The target was the flagellar FliJ protein from Hyphomicrobium.

Target sequence: MIEARLKKARRLLDLHKGLQRLEEERITGLRSRQAELAALQEELCGSLNTDEGPQGLFVPVIVRRLKSLSEESVRVAEELERRSRALSVLASRTKCAERLSRTYEQRHARARAEKELLDVIERITRPEGASLP

Starting minibinder sequence: SILRAILRLIRELIRAVKRIIRRLLRLVIRLQNRIIRRRSRRRSSSSSSSSSSSSDDDDSDAIRKLMDGIGFLADGYSYLSKWERKIQAAIDA

Computed backbone of the complex, before any changes:
């Protein structure tokens, strides 16, 4: 009974650790995309700072691209917040699963030690004239 | 002479519109960075609360409105550029 609960607790812990790692990887990808979008926007805004040449002919095209990048930047920021909230929940569950696993490990070790002690006591207290063969 | 005066005015308007577009785009970038900094602070703090995502919504709405206005100004830029070319061609003839 204690052994079955310990095995279940360990499996639950491994599951939560896996889920937490997947969310962390997703968050890292979103942060990378966010940085890419910021760099692209700065580059395109820099293209508009010149007052002459082909840049004047491309102003509407550059503005359309900046609008697209701005829209994606907002979507990435929203998704990053959602993933961060999910990670916070998973981290809390992983911590609870760790505590549960440690509790059952301690109970299992204690129960085994008690059984061993009782077996020793039984051997040394057995009366000689009533001993079994 | 009259055409050259009109051409000078159109060119000043084109420069003014381009300056306005650039200034509004800088404002958009600042608002985006403000949203990003606020979300980064919330993520590193465990106080997932509560707090006012309404500031982020306000900044997002302002960004949308600014980009719509910039698009209108870019269309105006194209219209002015078309007339600038027409008047220059008339002077050259």
């Amino acid at each position: 009974m204690i052994e079955a609960r310990l095995k279940k607790a360990r499996r639950l812990l491994d599951l939560h650790k896996g889920l937490q790692r997947l969310e962390e990887e997703r968050i890292t990808g979103l942060r990378s995309r966010q940085a890419e979008l910021a760099a692209l926007q700065e580059e395109l805004c820099g293209s508009l700072n010149t007052d002459e040449g082909p840049q004047g002919l491309f102003v509407p095209v550059i503005v359309r691209r900046l609008k697209s990048l701005s829209e994606e930047s907002v979507r990435v920021a929203e998704e990053l917040e959602r993933r961060s909230r999910a990670l916070s929940v998973l981290a809390s569950r992983t911590k609870c699963a760790e505590r549960l696993s440690r509790t059952y490990e301690q109970r299992h070790a204690r129960a085994r030690a008690e059984k061993e002690l009782l077996d020793v006591i039984e051997r040394i207290t057995r009366p000689e004239g009533a001993s079994l063969p | 002479s009259i055409l050259r005066a009109i051409l000078r005015l159109i060119r000043e308007l084109i420069r003014a519109v381009k300056r306005i577009i650039r200034r509004l785009l800088r404002l958009v970038i600042r608002l985006q960075n403000r949203i990003i900094r606020r979300r980064s602070r919330r993520r590193s703090s465990s106080s997932s609360s509560s707090s006012s995502s309404s500031s982020d919504d306000d900044d997002s709405d302002a960004i949308r409105k600014l980009m719509d206005g910039i698009g209108f100004l870019a269309d105006g830029y194209s219209y002015l550029s078309k007339w600038e070319r027409k008047i220059q061609a008339a002077i050259d003839a």

All structures and changes in binding described here were predicted computationally, and none was measured.

## Candidate 1

The first candidate carried I29R/I36H/A74R. In the binder's first helix, Ile29 had packed against target Cys45 and Ile36 against Gln34, while Ala74, in the second helix, lay on target Pro60 and Val63. The modelled interaction became far weaker, and the starting design remained the parent sequence. No reliable pose emerged. Arginine may have been too large and polar for either snug site, although no swap was tested alone.

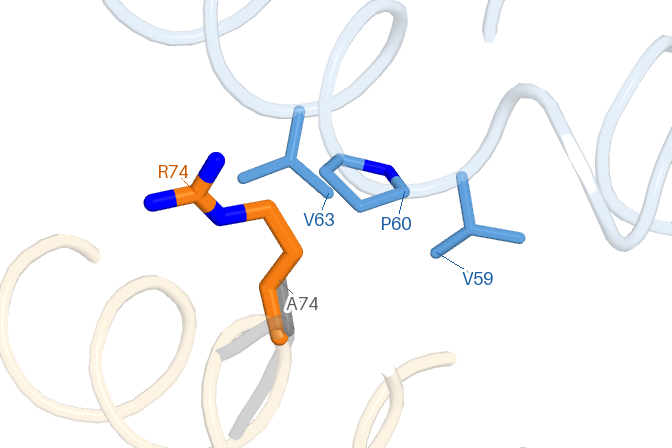
A74R laid onto the earlier pose beside target Val59, Pro60 and Val63, with the old side chain gray, the new one orange and target residues blue. Only one of the repeated predictions is pictured each time, with dashes for its possible hydrogen bonds; the text counts only contacts that most of the models share.

## Candidate 2

Q32N/R43E/I63N altered binder Gln32, which hydrogen-bonded to target Gln41 and Ser70; Arg43, which rested on Ser84 near the like-charged Arg31; and Ile63, which grazed Ser70. Predicted binding was essentially unchanged, and the swaps were dropped. The binder adopted a different pose, in which neither asparagine kept a steady contact and Glu43 formed a salt bridge with target Arg31. That pairing may have offset the lost hydrogen bonds.

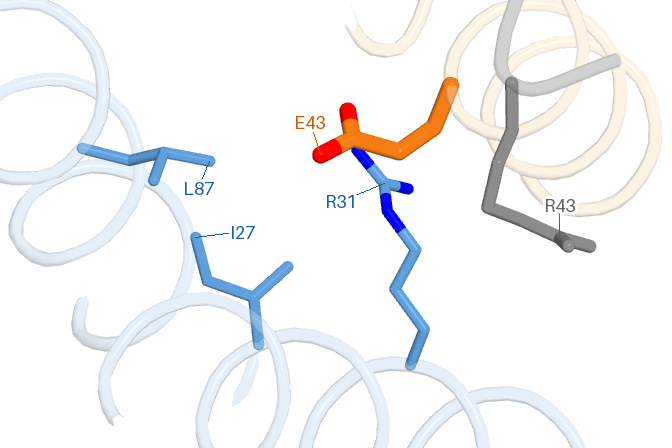
R43E near target Ile27, Arg31 and Leu87, with the old binder laid onto the new pose.

## Candidate 3

R42K exchanged one basic residue for another in the first helix, where binder Arg42 formed a salt bridge with target Glu81. The modelled interaction held level, so the parent sequence stayed. Lys42 found no lasting partner, suggesting that this bridge was dispensable, perhaps because binder Arg39 also paired with Glu81.

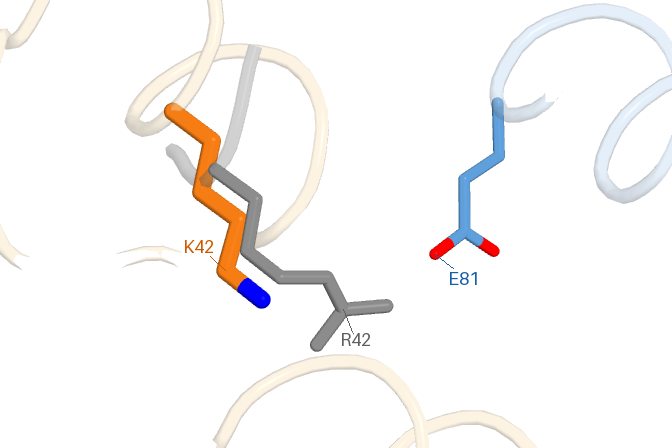
R42K and target Glu81.

## Candidate 4

I35L changed a first-helix binder residue that had no steady contact with the target. The modelled interaction strengthened, and this candidate became the parent sequence. Leu35 made no regular contact either, so the interface did not explain the gain. Leucine's greater helix propensity may have contributed.

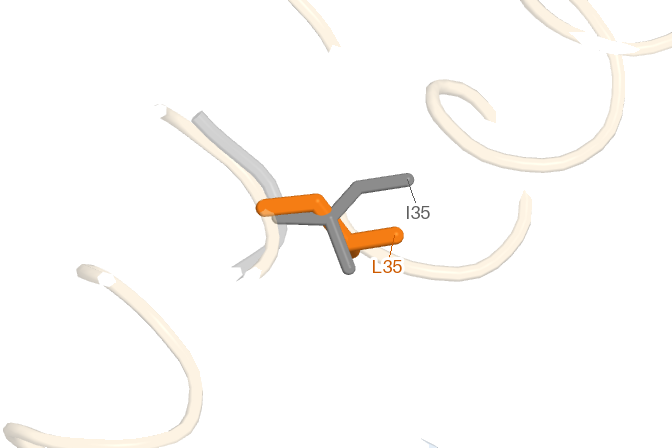
I35L, with no target residue close enough to be drawn.

## Candidate 5

In R26W/R42Y/G71N, binder Arg26 had lacked a stable partner, Arg42 had paired with target Glu81, and second-helix Gly71 had brushed target Val63. Predicted binding fell sharply, and all three swaps were discarded. The complex had no dependable pose. Since losing the Arg42 bridge had been tolerated before, added bulk seemed a likelier cause, for example where glycine had let the helix approach the target closely.

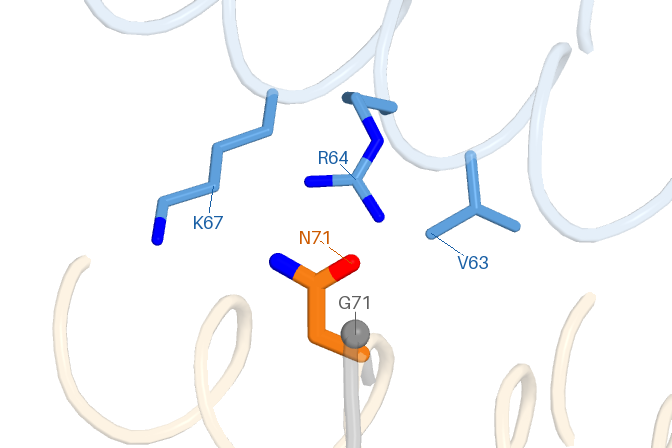
G71N beside target Val63, Arg64 and Lys67.

## Candidate 6

Q32Y/I36W placed aromatic residues one turn apart on the binder's first helix. Gln32 had been hydrogen-bonding to target Gln41, Ser70 and Ser73, and Ile36 had packed against Gln34. The result was a much weaker modelled interaction, and the parent sequence was retained. No convincing pose remained, possibly because the rings crowded the helix away from the target and tyrosine could not reproduce glutamine's bonds.

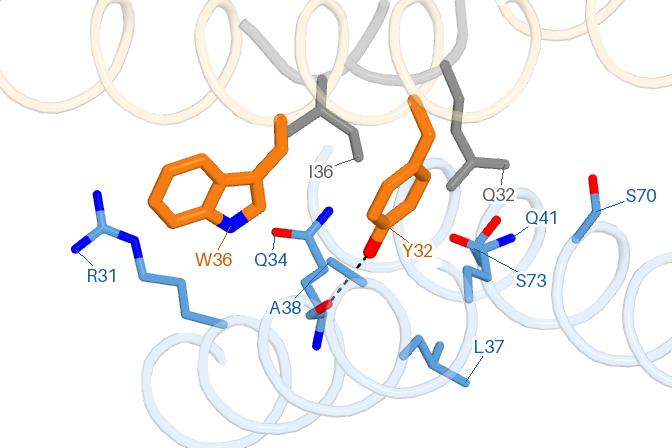
Q32Y/I36W among target residues including Gln34, Gln41, Ser70 and Ser73.

## Candidate 7

I29L/S48D combined a swap at binder Ile29, by now only skimming target Cys45, with one at Ser48, a loop residue without steady target contacts. The modelled interaction grew stronger, and both swaps entered the parent sequence. Leu29 packed against target Gln41 and Cys45, whereas Asp48 gained no partner. Leucine, branching farther from the backbone, may have reached the surface better, though the loop swap could also have helped.

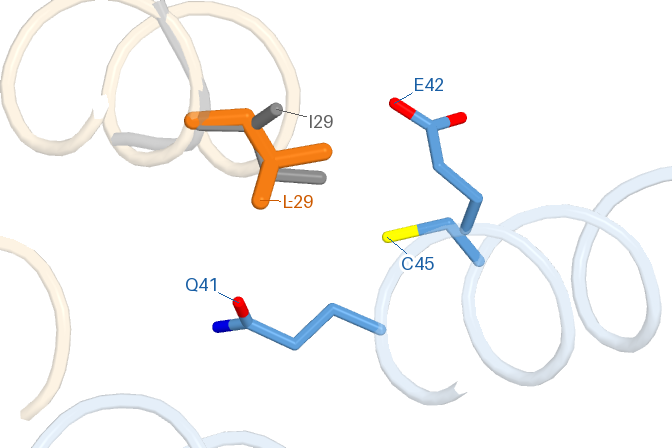
I29L beside target Gln41, Glu42 and Cys45.

## Candidate 8

L25E/Q32E introduced two acids into the binder's first helix. Leu25 had sat against target Cys45 and Leu66, and Gln32 had bonded to Gln41, Ser70 and Ser73. Modelled binding weakened greatly, leaving the parent sequence in place. The pose could not be assigned with confidence. A charge on the nonpolar patch would probably be costly, and glutamate lacks glutamine's side-chain hydrogen-bond donor, so either swap could have been responsible.

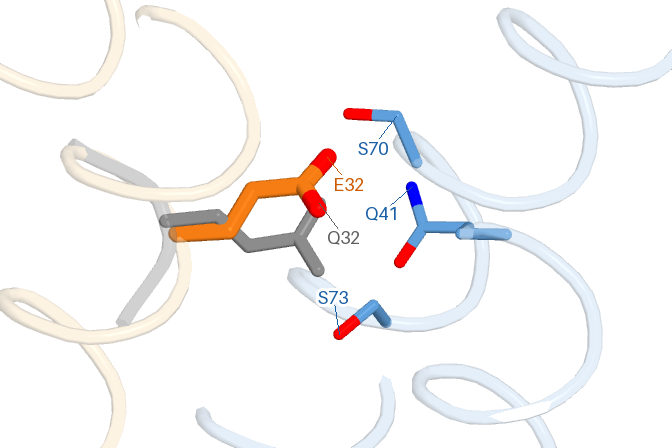
Q32E laid onto the earlier pose, with target Gln41, Ser70 and Ser73.

## Candidate 9

R22V shortened a first-helix binder residue that packed against target Leu48 and Asn49 and hydrogen-bonded to the latter. This made no appreciable difference to the modelled interaction and was not kept. Val22 retained only the Leu48 contact, which suggested that the bond to Asn49 contributed little.

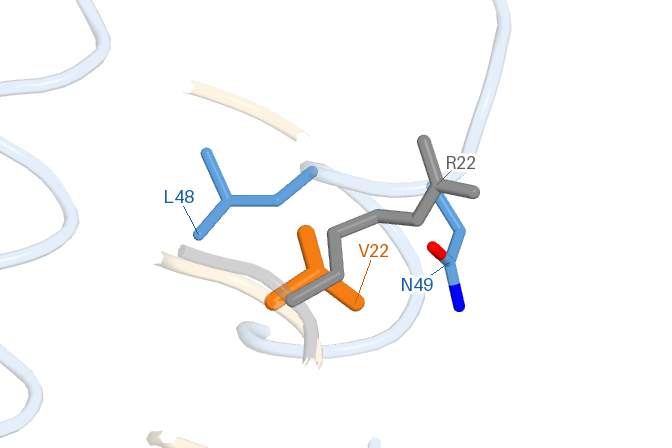
R22V next to target Leu48 and Asn49.

## Candidate 10

L29K/I36L replaced binder Leu29, which lay against target Gln41 and Cys45, and Ile36, which lay against Gln34. The modelled interaction weakened, and the parent sequence stood. Lys29 formed a salt bridge with target Glu42, Leu36 still touched Gln34, and binder Met67 gained a contact with Ser70. However, binder Leu25, Gln32 and Arg39 lost their respective links to target Cys45, Ser73 and Glu81. These losses may have outweighed the new bridge, but could not be assigned to either swap.

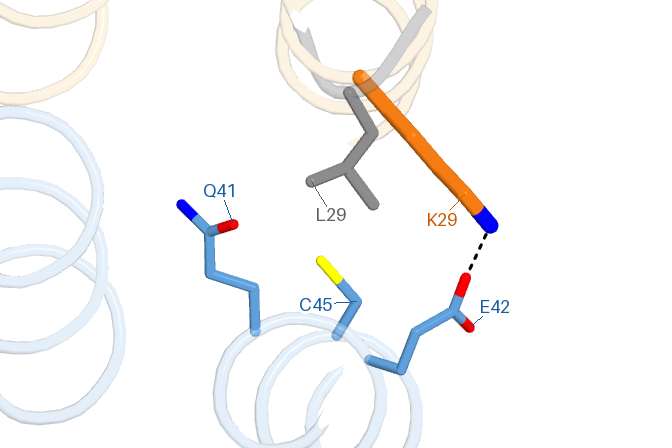
L29K with target Gln41, Glu42 and Cys45.

## Candidate 11

I21R/R39L/S47D involved binder Ile21, lightly touching target Leu48 and Val59; Arg39, packed against Ala77 and Glu78 and salt-bridged to Glu78 and Glu81; and the loop residue Ser47, which had no steady partner. A large drop in predicted binding followed, and the candidate was set aside. It yielded no trustworthy pose. Plausibly, it had both put a charge beside nonpolar target residues and removed one that complemented an acidic patch.

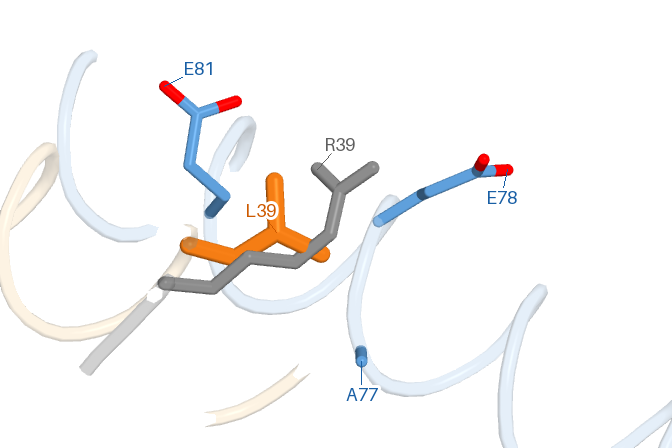
R39L near target Ala77, Glu78 and Glu81.

## Candidate 12

K18E/L25M/Q32Y ran along the binder's first helix. Lys18 had packed against target Leu48 and bonded to its backbone, Leu25 had covered Cys45 and Leu66, and Gln32 had bonded to Gln41, Ser70 and Ser73. The modelled interaction was far weaker, so nothing was carried forward. As in the earlier candidate containing Tyr32, no reliable pose formed. This cast suspicion on the tyrosine, although reversing the charge at position 18 may also have mattered.

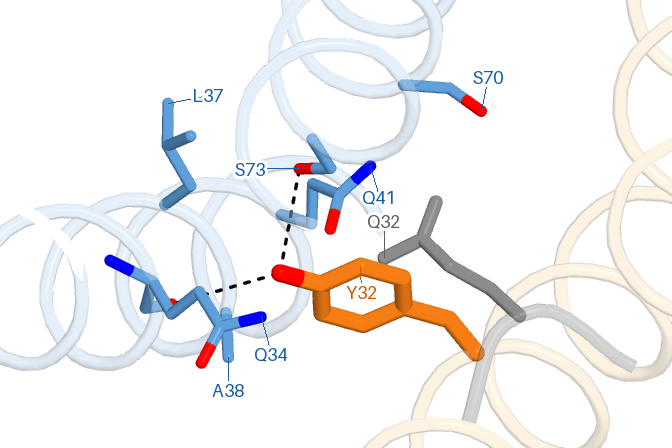
Q32Y amid target residues including Gln41, Ser70 and Ser73.

## Candidate 13

Q32I/I70V changed binder Gln32, with its bonds to target Gln41, Ser70 and Ser73, and second-helix Ile70, which packed against Val63. Predicted binding declined steeply, and the parent sequence was kept. The pose shifted, leaving Ile32 without a steady partner and Val70 just grazing target Ser70. Binder Leu25 left target Cys45 and Leu66, and binder Met67 slid from Leu66 toward Ser70 and Val74. A new bridge from binder Arg43 to target Glu81 apparently could not compensate for the lost polar anchoring and packing.

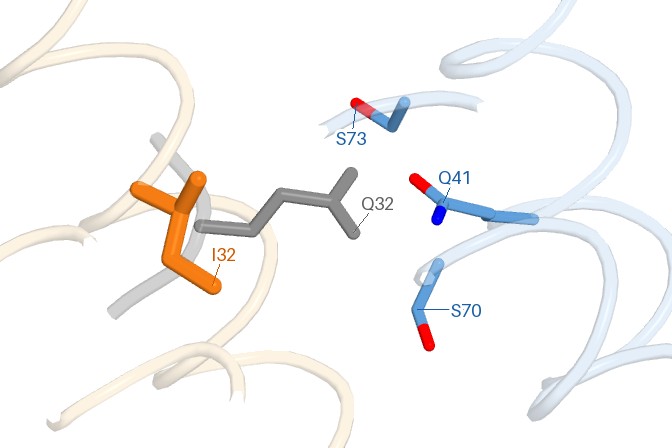
Q32I with target Gln41, Ser70 and Ser73.

## Candidate 14

I14L/S47D/Y77H altered binder Ile14 and Ser47, neither in steady contact with the target, and second-helix Tyr77, which packed against target Gly56 and Val59. The modelled interaction became stronger, making this the new parent sequence. Leu14 and Asp47 remained without partners, while His77 packed against Gly56 and hydrogen-bonded to its backbone. Binder Ser81 and Lys82 gained contacts with target Gly56 and Leu57, respectively. The smaller ring may have let the helix settle closer, though its effect was not isolated.

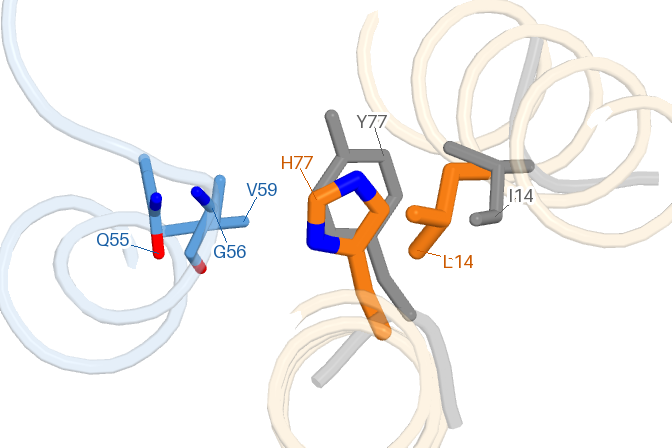
Y77H and I14L, with target Gln55, Gly56 and Val59.

## Candidate 15

D75V/R85Y lay in the binder's second helix, where Asp75 glanced off target Pro60 and Arg85 packed against Leu57. Modelled binding stayed about the same, and neither swap was adopted. Val75 touched Pro60 just as lightly, Tyr85 had no steady contact, and binder Arg43 lost a hydrogen bond to target Ser84. These contacts appeared to be peripheral.

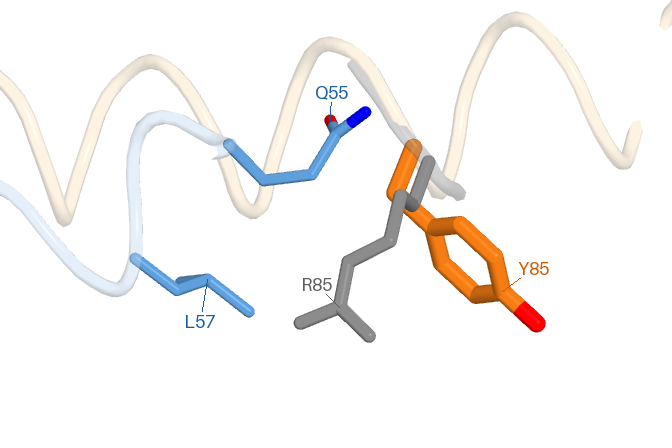
R85Y near target Gln55 and Leu57.

## Candidate 16

L29K/R43A replaced binder Leu29, then packed against target Gln41, and Arg43, which contacted Leu80 and hydrogen-bonded to Ser84 but lay near the like-charged Arg31. The modelled interaction strengthened, and both swaps were kept. Lys29 again bridged to target Glu42, and binder Ala43, Arg39 and Arg42 all packed against Glu81. Binder Arg39 lost its bridge to target Glu78, Arg22 its packing on Leu48, and Arg42 came near target Arg85. Because L29K had also appeared in a weaker candidate, the gain may have depended on relieving repulsion at position 43, or on retaining Ile36.

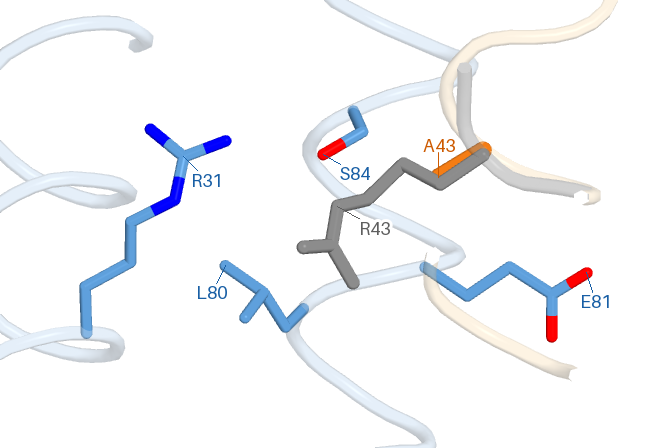
R43A with target Arg31, Leu80, Glu81 and Ser84.

## The final design

Candidate 16 was the best design overall, with a confidently modelled interface and far stronger predicted binding than the start. It carried I14L/I29K/I35L/R43A/S47D/S48D/Y77H.

Final sequence: SILRAILRLIRELLRAVKRIIRRLLRLVKRLQNRLIRRRSRRASSSDDSSSSSSSDDDDSDAIRKLMDGIGFLADGHSYLSKWERKIQAAIDA

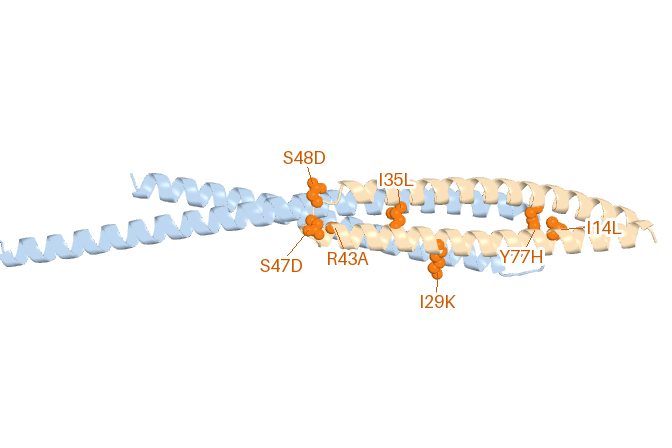
The final complex, with the target pale blue, the binder pale orange and side chains that differ from the start shown as orange spheres.

The predictions favored a nonpolar core, with binder Leu25 on target Cys45 and Leu66, Met67 on Leu66 and Lys67, Ile70 on Val63, and a small Ala74 against Val59, Pro60 and Val63. Beside it, they favored glutamine at binder position 32, bonding to target Gln41, Ser70 and Ser73. Every candidate that replaced it was predicted to bind far more weakly, except the one with asparagine, which adopted another pose.

Around this core, the preferred design offered basic residues to the target's acids, with Arg39 at Glu81 and, depending on context, Lys29 at Glu42. It also had a small residue at position 43 and a histidine at 77 bonded to the target's Gly56 backbone. Binder positions 22 and 42 tolerated valine and lysine, respectively. Most evidence came from combined swaps, but the predictions argued against bulky rings at binder positions 32 and 36, charges facing the nonpolar core, and removing the positive charge at position 39.